# Tuning a helical minibinder against a Pseudomonas Ig-like domain

Target, from a Pseudomonas bacterial Ig-like domain-containing protein: MTDNVQLKITKVTDLKDNLIEQEGKTSDRTLIVYGEAYRLAEVTIEDDFLPRGKVTTDPAGKWKVTLEELPEGERYFQAEVDGKRSQSWIVYIV

Starting minibinder, 83 residues: NPNGPPSLADRMLVALFLPVQKHAHRLFRRGQARGDKRAMRRALEELKGFTERILARLRNNAQRALVRGVFERFEAWAREQLQ

Backbone model:
């Protein structure tokens, strides 16, 4: 384990790199979720406990995943590793 | 055939489940923001009962696994928050 990096979502953007803040709104159905976890961890991104994507952290414990064709409405993103979950990042897709 | 494509009825049951799950999650989070553990537990227990009724009606194995998985992940997380 390279670092004891805490599992968390650090930011969410659209494809134009516009930040979508906690509880923010977007009309874009494709979002990029960024975060941290321990090195080489398999991270699952969940929306309301429904798996939406998977990614492996890089050697620095960083990860990002692009989620496409997201439904309209309230999205509750959490990152999951080995049954543990990050804080929620809430996005409203209008 | 429970391992074939889901029937229309199965697809409709999942379509019904997902918004109800989201509503329960929203209610749980509202209770959490207020420090209202009774509201949190009520949201979890009511969803559990609803989920059991959905699972009793689903015939497709993949759809059953999806619904069960979503609920069990929510339940495990919710119980950690209630500690």
């Amino acid at each position: 384990m390279t670092d004891n990096v805490q599992l968390k979502i650090t930011k969410v953007t659209d494809l134009k790199d516009n930040l979508i803040e906690q509880e923010g709104k977007t009309s874009d159905r494709t979002l990029i979720v960024y975060g941290e976890a321990y090195r080489l961890a398999e991270v699952t991104i969940e929306d309301d406990f429904l798996p939406r994507g998977k990614v492996t952290t890089d050697p620095a414990g960083k990860w990002k995943v692009t989620l496409e064709e997201l439904p309209e409405g309230e999205r509750y993103f959490q990152a999951e590793v080995d049954g543990k979950r990050s804080q929620s990042w809430i996005v409203y897709i209008v | 055939n429970p391992n074939g494509p889901p029937s229309l009825a199965d697809r409709m049951l999942v379509a019904l489940f997902l918004p109800v799950q989201k509503h329960a999650h929203r209610l749980f989070r509202r209770g959490q923001a207020r420090g209202d553990k009774r509201a949190m537990r009520r949201a979890l227990e009511e969803l559990k009962g609803f989920t059991e009724r959905i699972l009793a009606r689903l015939r497709n194995n993949a759809q059953r696994a999806l619904v069960r998985g979503v609920f069990e992940r929510f339940e495990a997380w919710a119980r950690e928050q209630l500690q």

The site centred on the target's loop residues Asp48 and Phe49, with Glu46, Leu50, Glu74 and Tyr76 on nearby strands. Binder helix 1 faced target Asp48, Glu74 and Tyr76 with polar side chains, while helix 3 covered target Phe49 and Leu50 and reached Glu46.

All structures and binding outcomes here were predicted computationally, not measured. Mutations always refer to the binder, and each trial was compared with the incumbent, the best design up to that point.

## Trial 1: Lys22→Thr

Lys22, on helix 1, formed salt bridges with target Asp47 and Asp48 and hydrogen-bonded to the Glu74 backbone, but lay near the like-charged Arg75. Computed binding went up with threonine, and this variant became the incumbent. Thr22 made side-chain and backbone hydrogen bonds with target Asp48, which, with less repulsion, may have offset the lost salt bridges.

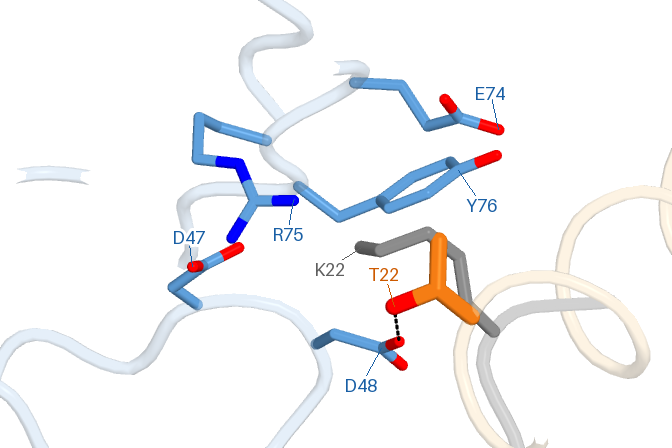
Lys22→Thr near target Asp47, Asp48, Glu74 and Arg75, with the old side chain gray, the new one orange and target residues blue. The close-ups each come from a single predicted structure, whose polar contacts are dashed; the text follows the consensus of the predictions, so the two can differ.

## Trial 2: Leu18→Val

Leu18, also on helix 1, had no persistent contact with the target. The valine variant underperformed in silico and was dropped. Val18 made no lasting contact either, so the interface offered no explanation.

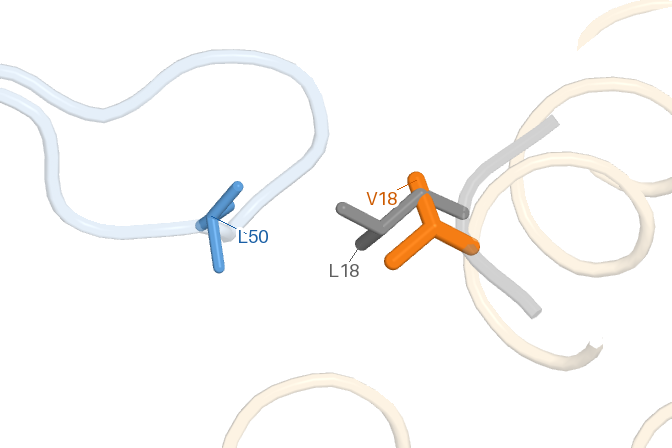
Leu18→Val, with target Leu50.

## Trial 3: Gln21→Met, Val70→Ile, Arg73→Lys

Gln21 hydrogen-bonded to target Asp48. On helix 3, Val70 rested against target Phe49 and Leu50, while Arg73 paired with Glu46 and hydrogen-bonded to the Phe49 backbone. The combination was predicted to diminish binding and was discarded. Lys73 kept the salt bridge, but both hydrogen bonds disappeared and Ile70 reached only Leu50. The grip around target Phe49 probably loosened, though no one mutation could be blamed.

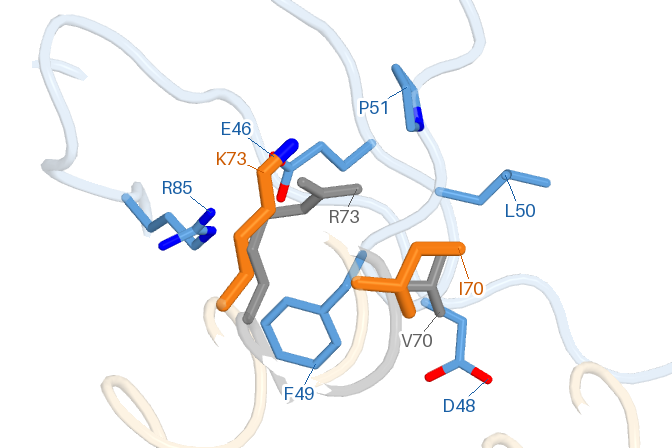
Arg73→Lys and Val70→Ile beside target Glu46, Phe49 and Leu50.

## Trial 4: Asp36→Asn

Asp36 sat in a binder loop, clear of the target. Computed binding was essentially unchanged, and the incumbent stayed. Asn36 was equally uninvolved, suggesting that this charge mattered little.

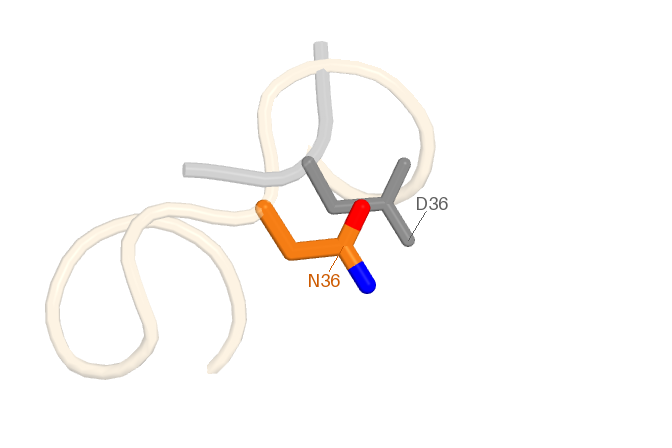
Asp36→Asn, with no target residue near enough to show.

## Trial 5: Gln21→Leu, Thr22→Lys, Gln63→Phe

Gln21 and Thr22 both hydrogen-bonded to target Asp48, whereas Gln63, on helix 3, made no regular contact. The set was predicted to be advantageous, and all three mutations were carried forward.

The restored Lys22 bridged target Asp48 and Glu74, and binder Arg29 also paired with Glu74. Leu21 only grazed Asp48, and Phe63 stayed off the target. Better charge pairing may have helped, but lysine had lost to threonine in trial 1, so its value perhaps depended on the accompanying changes.

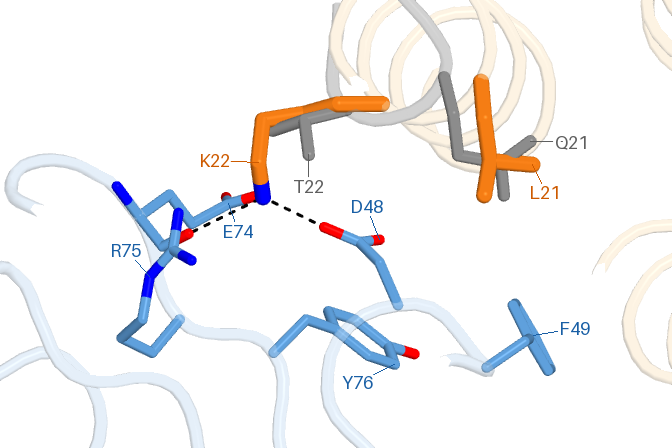
Thr22→Lys and Gln21→Leu near target Asp48, Phe49 and Glu74.

## Trial 6: Leu18→Val

Leu18 still lacked a stable target contact in the new incumbent. This time valine was predicted to be tolerated, though it was not adopted. Val18 touched target Leu50, while binder Leu66 lost that contact and Lys22 let go of target Glu74. The gain and losses may have cancelled.

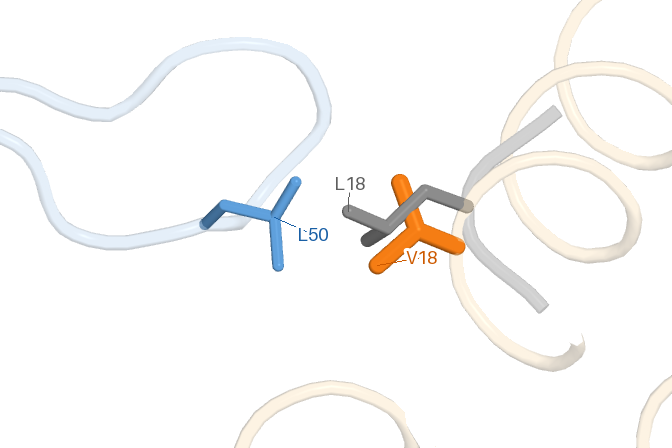
Leu18→Val beside target Leu50.

## Trial 7: Lys22→His, Phe74→Val

Lys22 linked target Asp48 and Glu74, and the binder's Phe74, on helix 3, lay against target Phe49. Computed binding went down, so neither mutation was kept. His22 hydrogen-bonded to Asp48 but formed no salt bridges. Val74 still touched Phe49, although binder Val70 no longer did. Weaker charge pairing or thinner hydrophobic cover could each have been responsible.

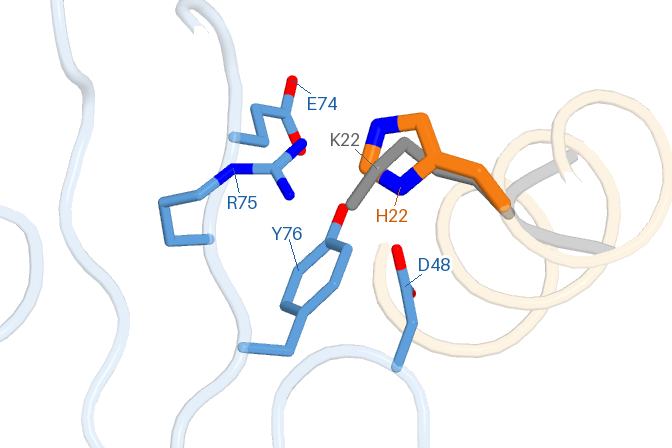
Lys22→His among target Asp48, Glu74, Arg75 and Tyr76.

## Trial 8: Leu66→Glu, Arg73→Phe, Phe74→Gln

Along helix 3, Leu66 touched target Leu50, Arg73 paired with Glu46 while leaning on Phe49 and Pro51, and Phe74 met Phe49. The variant was predicted to be severely damaging and was rejected. It could not be placed reliably on the target. Making two hydrophobic positions polar while removing a salt bridge plausibly undermined this helix's hold.

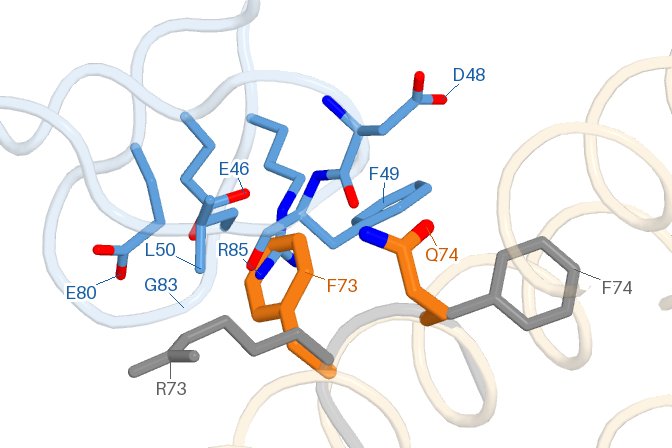
Arg73→Phe and Phe74→Gln, overlaid on the earlier pose near target Glu46, Phe49 and Arg85.

## Trial 9: Arg26→Lys, Arg29→Ile

Both helix 1 arginines formed salt bridges with target Glu74, and Arg29 also lay against Tyr76. This pair underperformed badly in silico and was set aside. The binder shifted: Lys26 still paired with Glu74, but Ile29 moved onto target Ser88 and Ile90, and binder Lys22 lost its Glu74 bridge. Helix 3 also gave up hydrophobic contacts. Arg29 may have been holding the binder in register, though it was not changed alone.

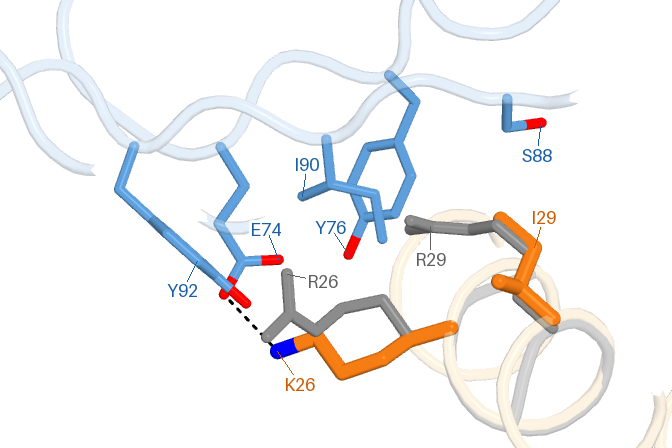
Arg29→Ile and Arg26→Lys near target Glu74, Tyr76 and Ile90, with the old binder overlaid on the new pose.

## Trial 10: Arg29→Gln, Val70→Asp, Trp77→Tyr

Arg29 engaged target Glu74 and Tyr76, while Val70 and Trp77, on helix 3, both contacted target Phe49. Computed binding fell steeply, and the incumbent stood. No dependable bound arrangement emerged. Aspartate would suit a hydrophobic patch on an acidic surface poorly, but the lost salt bridge and smaller aromatic ring could also have contributed.

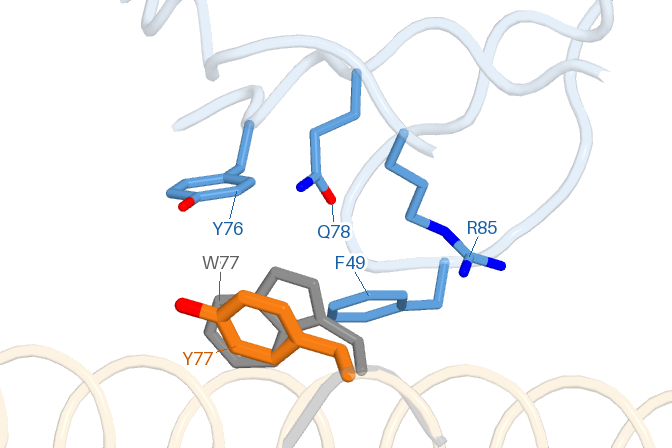
Trp77→Tyr, overlaid on the earlier pose beside target Phe49, Tyr76 and Arg85.

## Trial 11: Phe74→Val

Here the binder's Phe74, which abutted target Phe49, was changed alone. Valine was predicted to diminish binding and was not retained. It still reached Phe49, but binder Val70 and Arg73 lost their packing against that ring, and Leu66 left target Leu50. The larger side chain apparently helped seat the whole helix, and its removal could have accounted for trial 7.

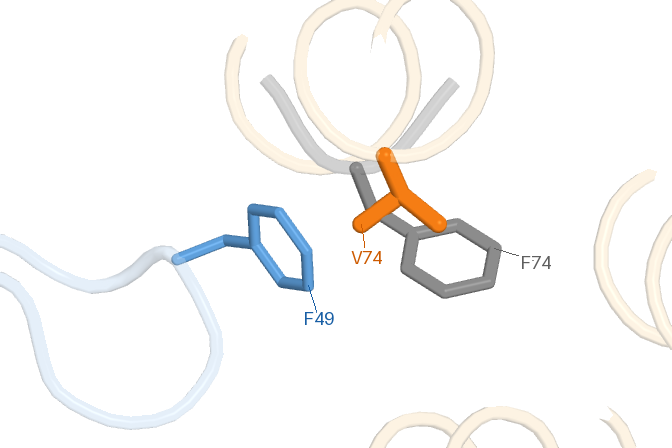
Phe74→Val against target Phe49.

## Trial 12: Phe74→Glu

The same phenylalanine, in contact with target Phe49, was replaced by an acid. Computed binding dropped sharply, leaving the incumbent in place. The variant's position on the target was uncertain. Valine had at least remained hydrophobic, whereas glutamate probably put a poorly solvated charge against an aromatic ring.

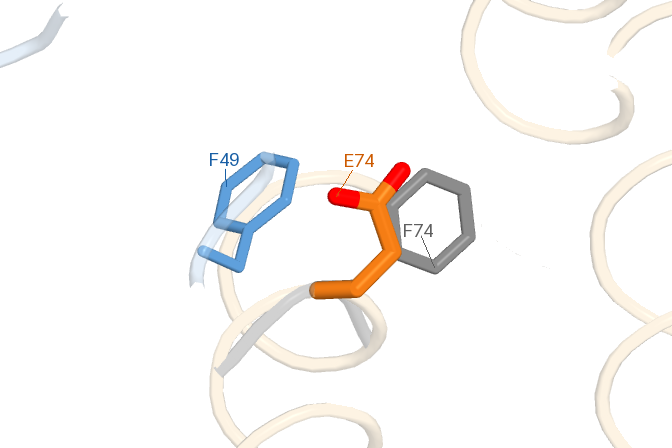
Phe74→Glu, overlaid on the earlier pose next to target Phe49.

## Trial 13: Lys22→Tyr, Arg29→Asn, Leu66→Gln

Lys22 and Arg29 supplied salt bridges to target Glu74, Lys22 also paired with Asp48, and Leu66 touched Leu50. The trio was predicted to be highly damaging and went no further. No convincing complex was obtained. Removing two positive charges opposite the acids was a likely cause, inseparable here from the change at position 66.

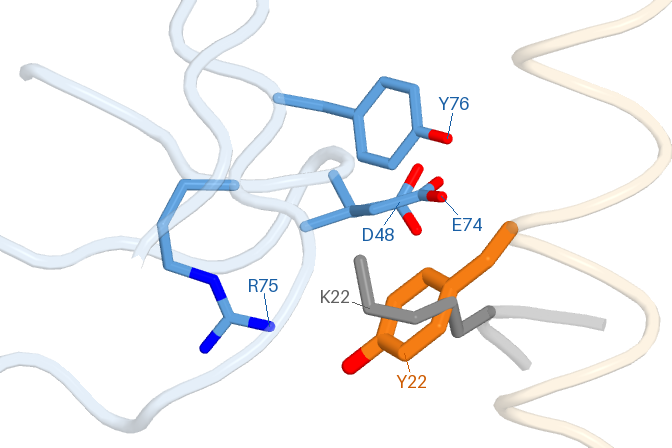
Lys22→Tyr near target Asp48, Glu74 and Tyr76.

## Trial 14: Arg73→Gln, Phe74→Leu

Arg73 paired with target Glu46 and, like binder Phe74, contacted target Phe49. The variant greatly underperformed in silico and was abandoned. Its docking was unresolved. Leucine preserved hydrophobicity, but losing the ring and the neighbouring salt bridge together may have been too much.

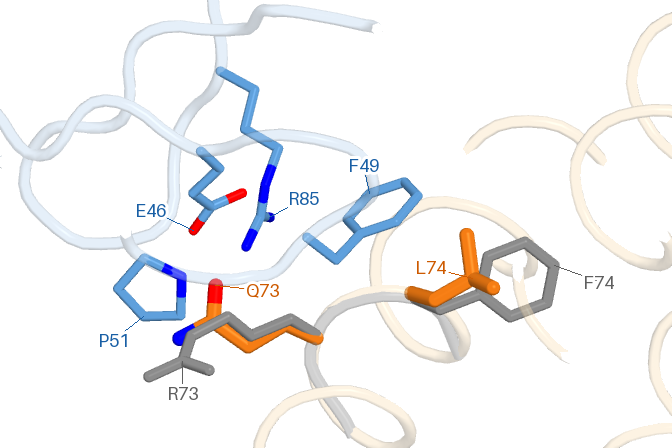
Arg73→Gln and Phe74→Leu, overlaid on the earlier pose near target Glu46, Phe49 and Pro51.

## Trial 15: Leu66→Met

Leu66 sat against target Leu50. Methionine was predicted to be neutral, and the incumbent kept leucine. Met66 made the same contact, suggesting that either flexible hydrophobic side chain could serve.

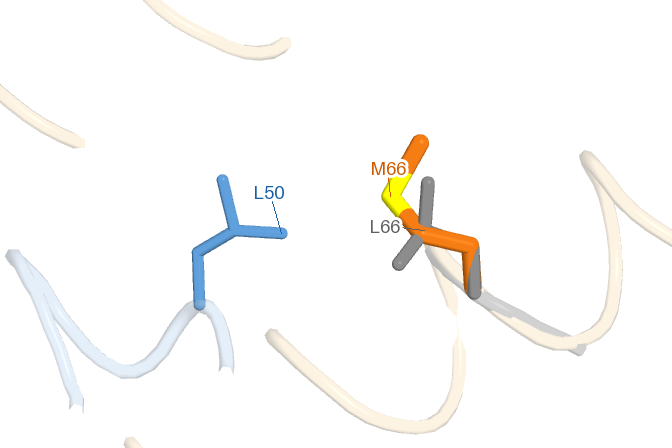
Leu66→Met beside target Leu50.

## Trial 16: Leu21→Met, Arg29→Lys

Leu21 only brushed target Asp48, while Arg29 held target Glu74 and Tyr76. Computed binding went down, and both mutations were dropped. Met21 gained contact with target Phe49, but Lys29 lost the salt bridge and scarcely reached Tyr76. Arginine's longer reach and flat guanidinium group may have mattered beyond charge, although methionine's role was not isolated.

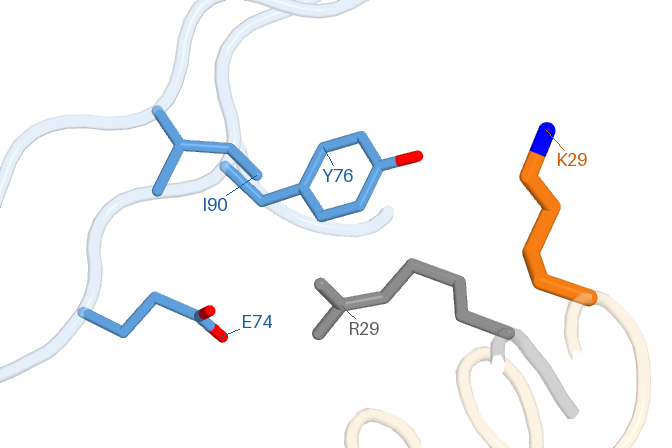
Arg29→Lys near target Glu74, Tyr76 and Ile90.

## Trial 17: Arg73→Glu, Phe74→Tyr

Arg73 and Phe74 both lay against target Phe49, with the arginine also bridging to Glu46. The pair was predicted to diminish binding drastically and was rejected. No binding mode could be trusted. Glu73 would have faced target Glu46 with a like charge, and the effect of tyrosine's extra hydroxyl remained unknown.

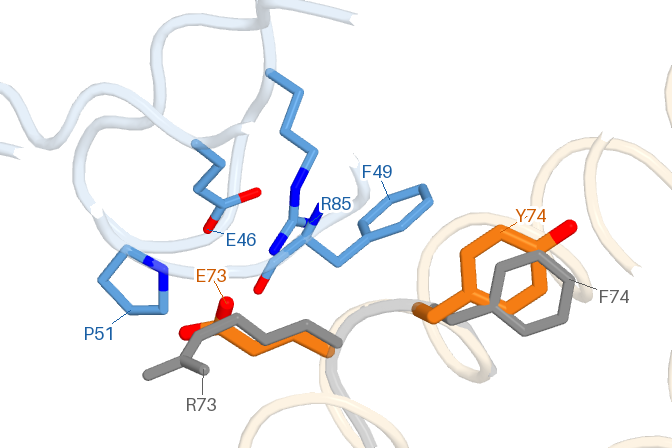
Arg73→Glu and Phe74→Tyr, overlaid on the earlier pose near target Glu46, Phe49 and Arg85.

## Trial 18: Ala24→Tyr, Arg26→Ile

On helix 1, Ala24 made no sustained target contact, and Arg26 formed a salt bridge with target Glu74. Together the mutations were predicted to boost binding, and both were kept. Tyr24 stayed off the target, Ile26 only skimmed Glu74, and binder Leu66 lost touch with target Leu50. These contacts did not explain the gain, but binder Lys22 and Arg29 still paired with Glu74, perhaps making Arg26 redundant.

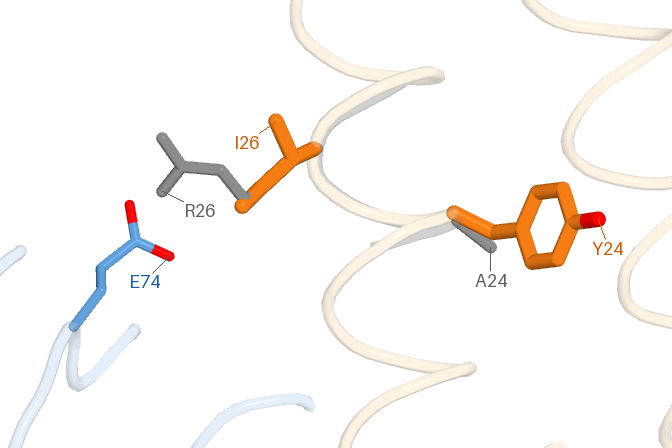
Arg26→Ile and Ala24→Tyr, with target Glu74.

## The final design and what the target wants

The best design came from trial 18: NPNGPPSLADRMLVALFLPVLKHYHILFRRGQARGDKRAMRRALEELKGFTERILARLRNNAFRALVRGVFERFEAWAREQLQ

It differed from the start by Gln21→Leu, Ala24→Tyr, Arg26→Ile and Gln63→Phe. It far outperformed the start in silico, with a confidently modelled interface, although none of these mutations was tested alone or made substantial target contact.

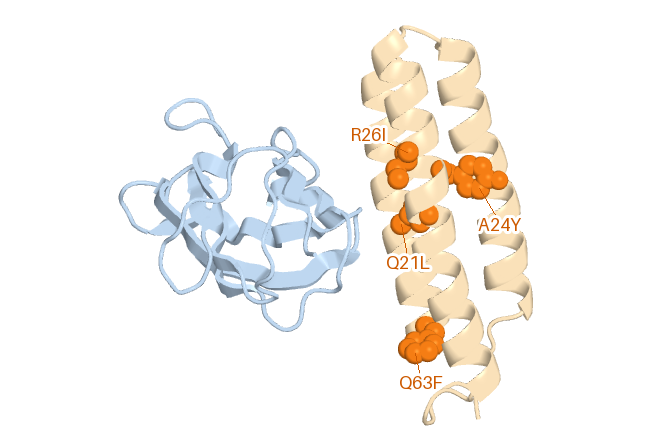
The final complex, with the target pale blue, the binder pale orange and side chains differing from the start as orange spheres.

The predictions favored hydrophobic cover for target Phe49, supplied by binder Val70, Phe74 and Trp77. Position 74 had the clearest evidence, preferring phenylalanine to valine and especially to glutamate. Binder His25, never varied, also touched target Phe49 and Tyr76 and hydrogen-bonded to Asp48.

Around that patch, the predictions favored long, basic side chains: binder Arg73 for target Glu46 and Glu80, Arg29 for target Glu74 and Tyr76, and Lys22 for target Asp48 and Glu74. Every variant replacing Arg29 or Arg73 lost computed binding, even with lysine, though always alongside other mutations. Position 22 also accepted threonine in the starting background, position 26 did not need its charge alongside Tyr24, and position 66 took leucine or methionine.

The changes to avoid, by these predictions, were shrinking the cover over target Phe49, placing acids against it, and stripping away the arginines that flanked it.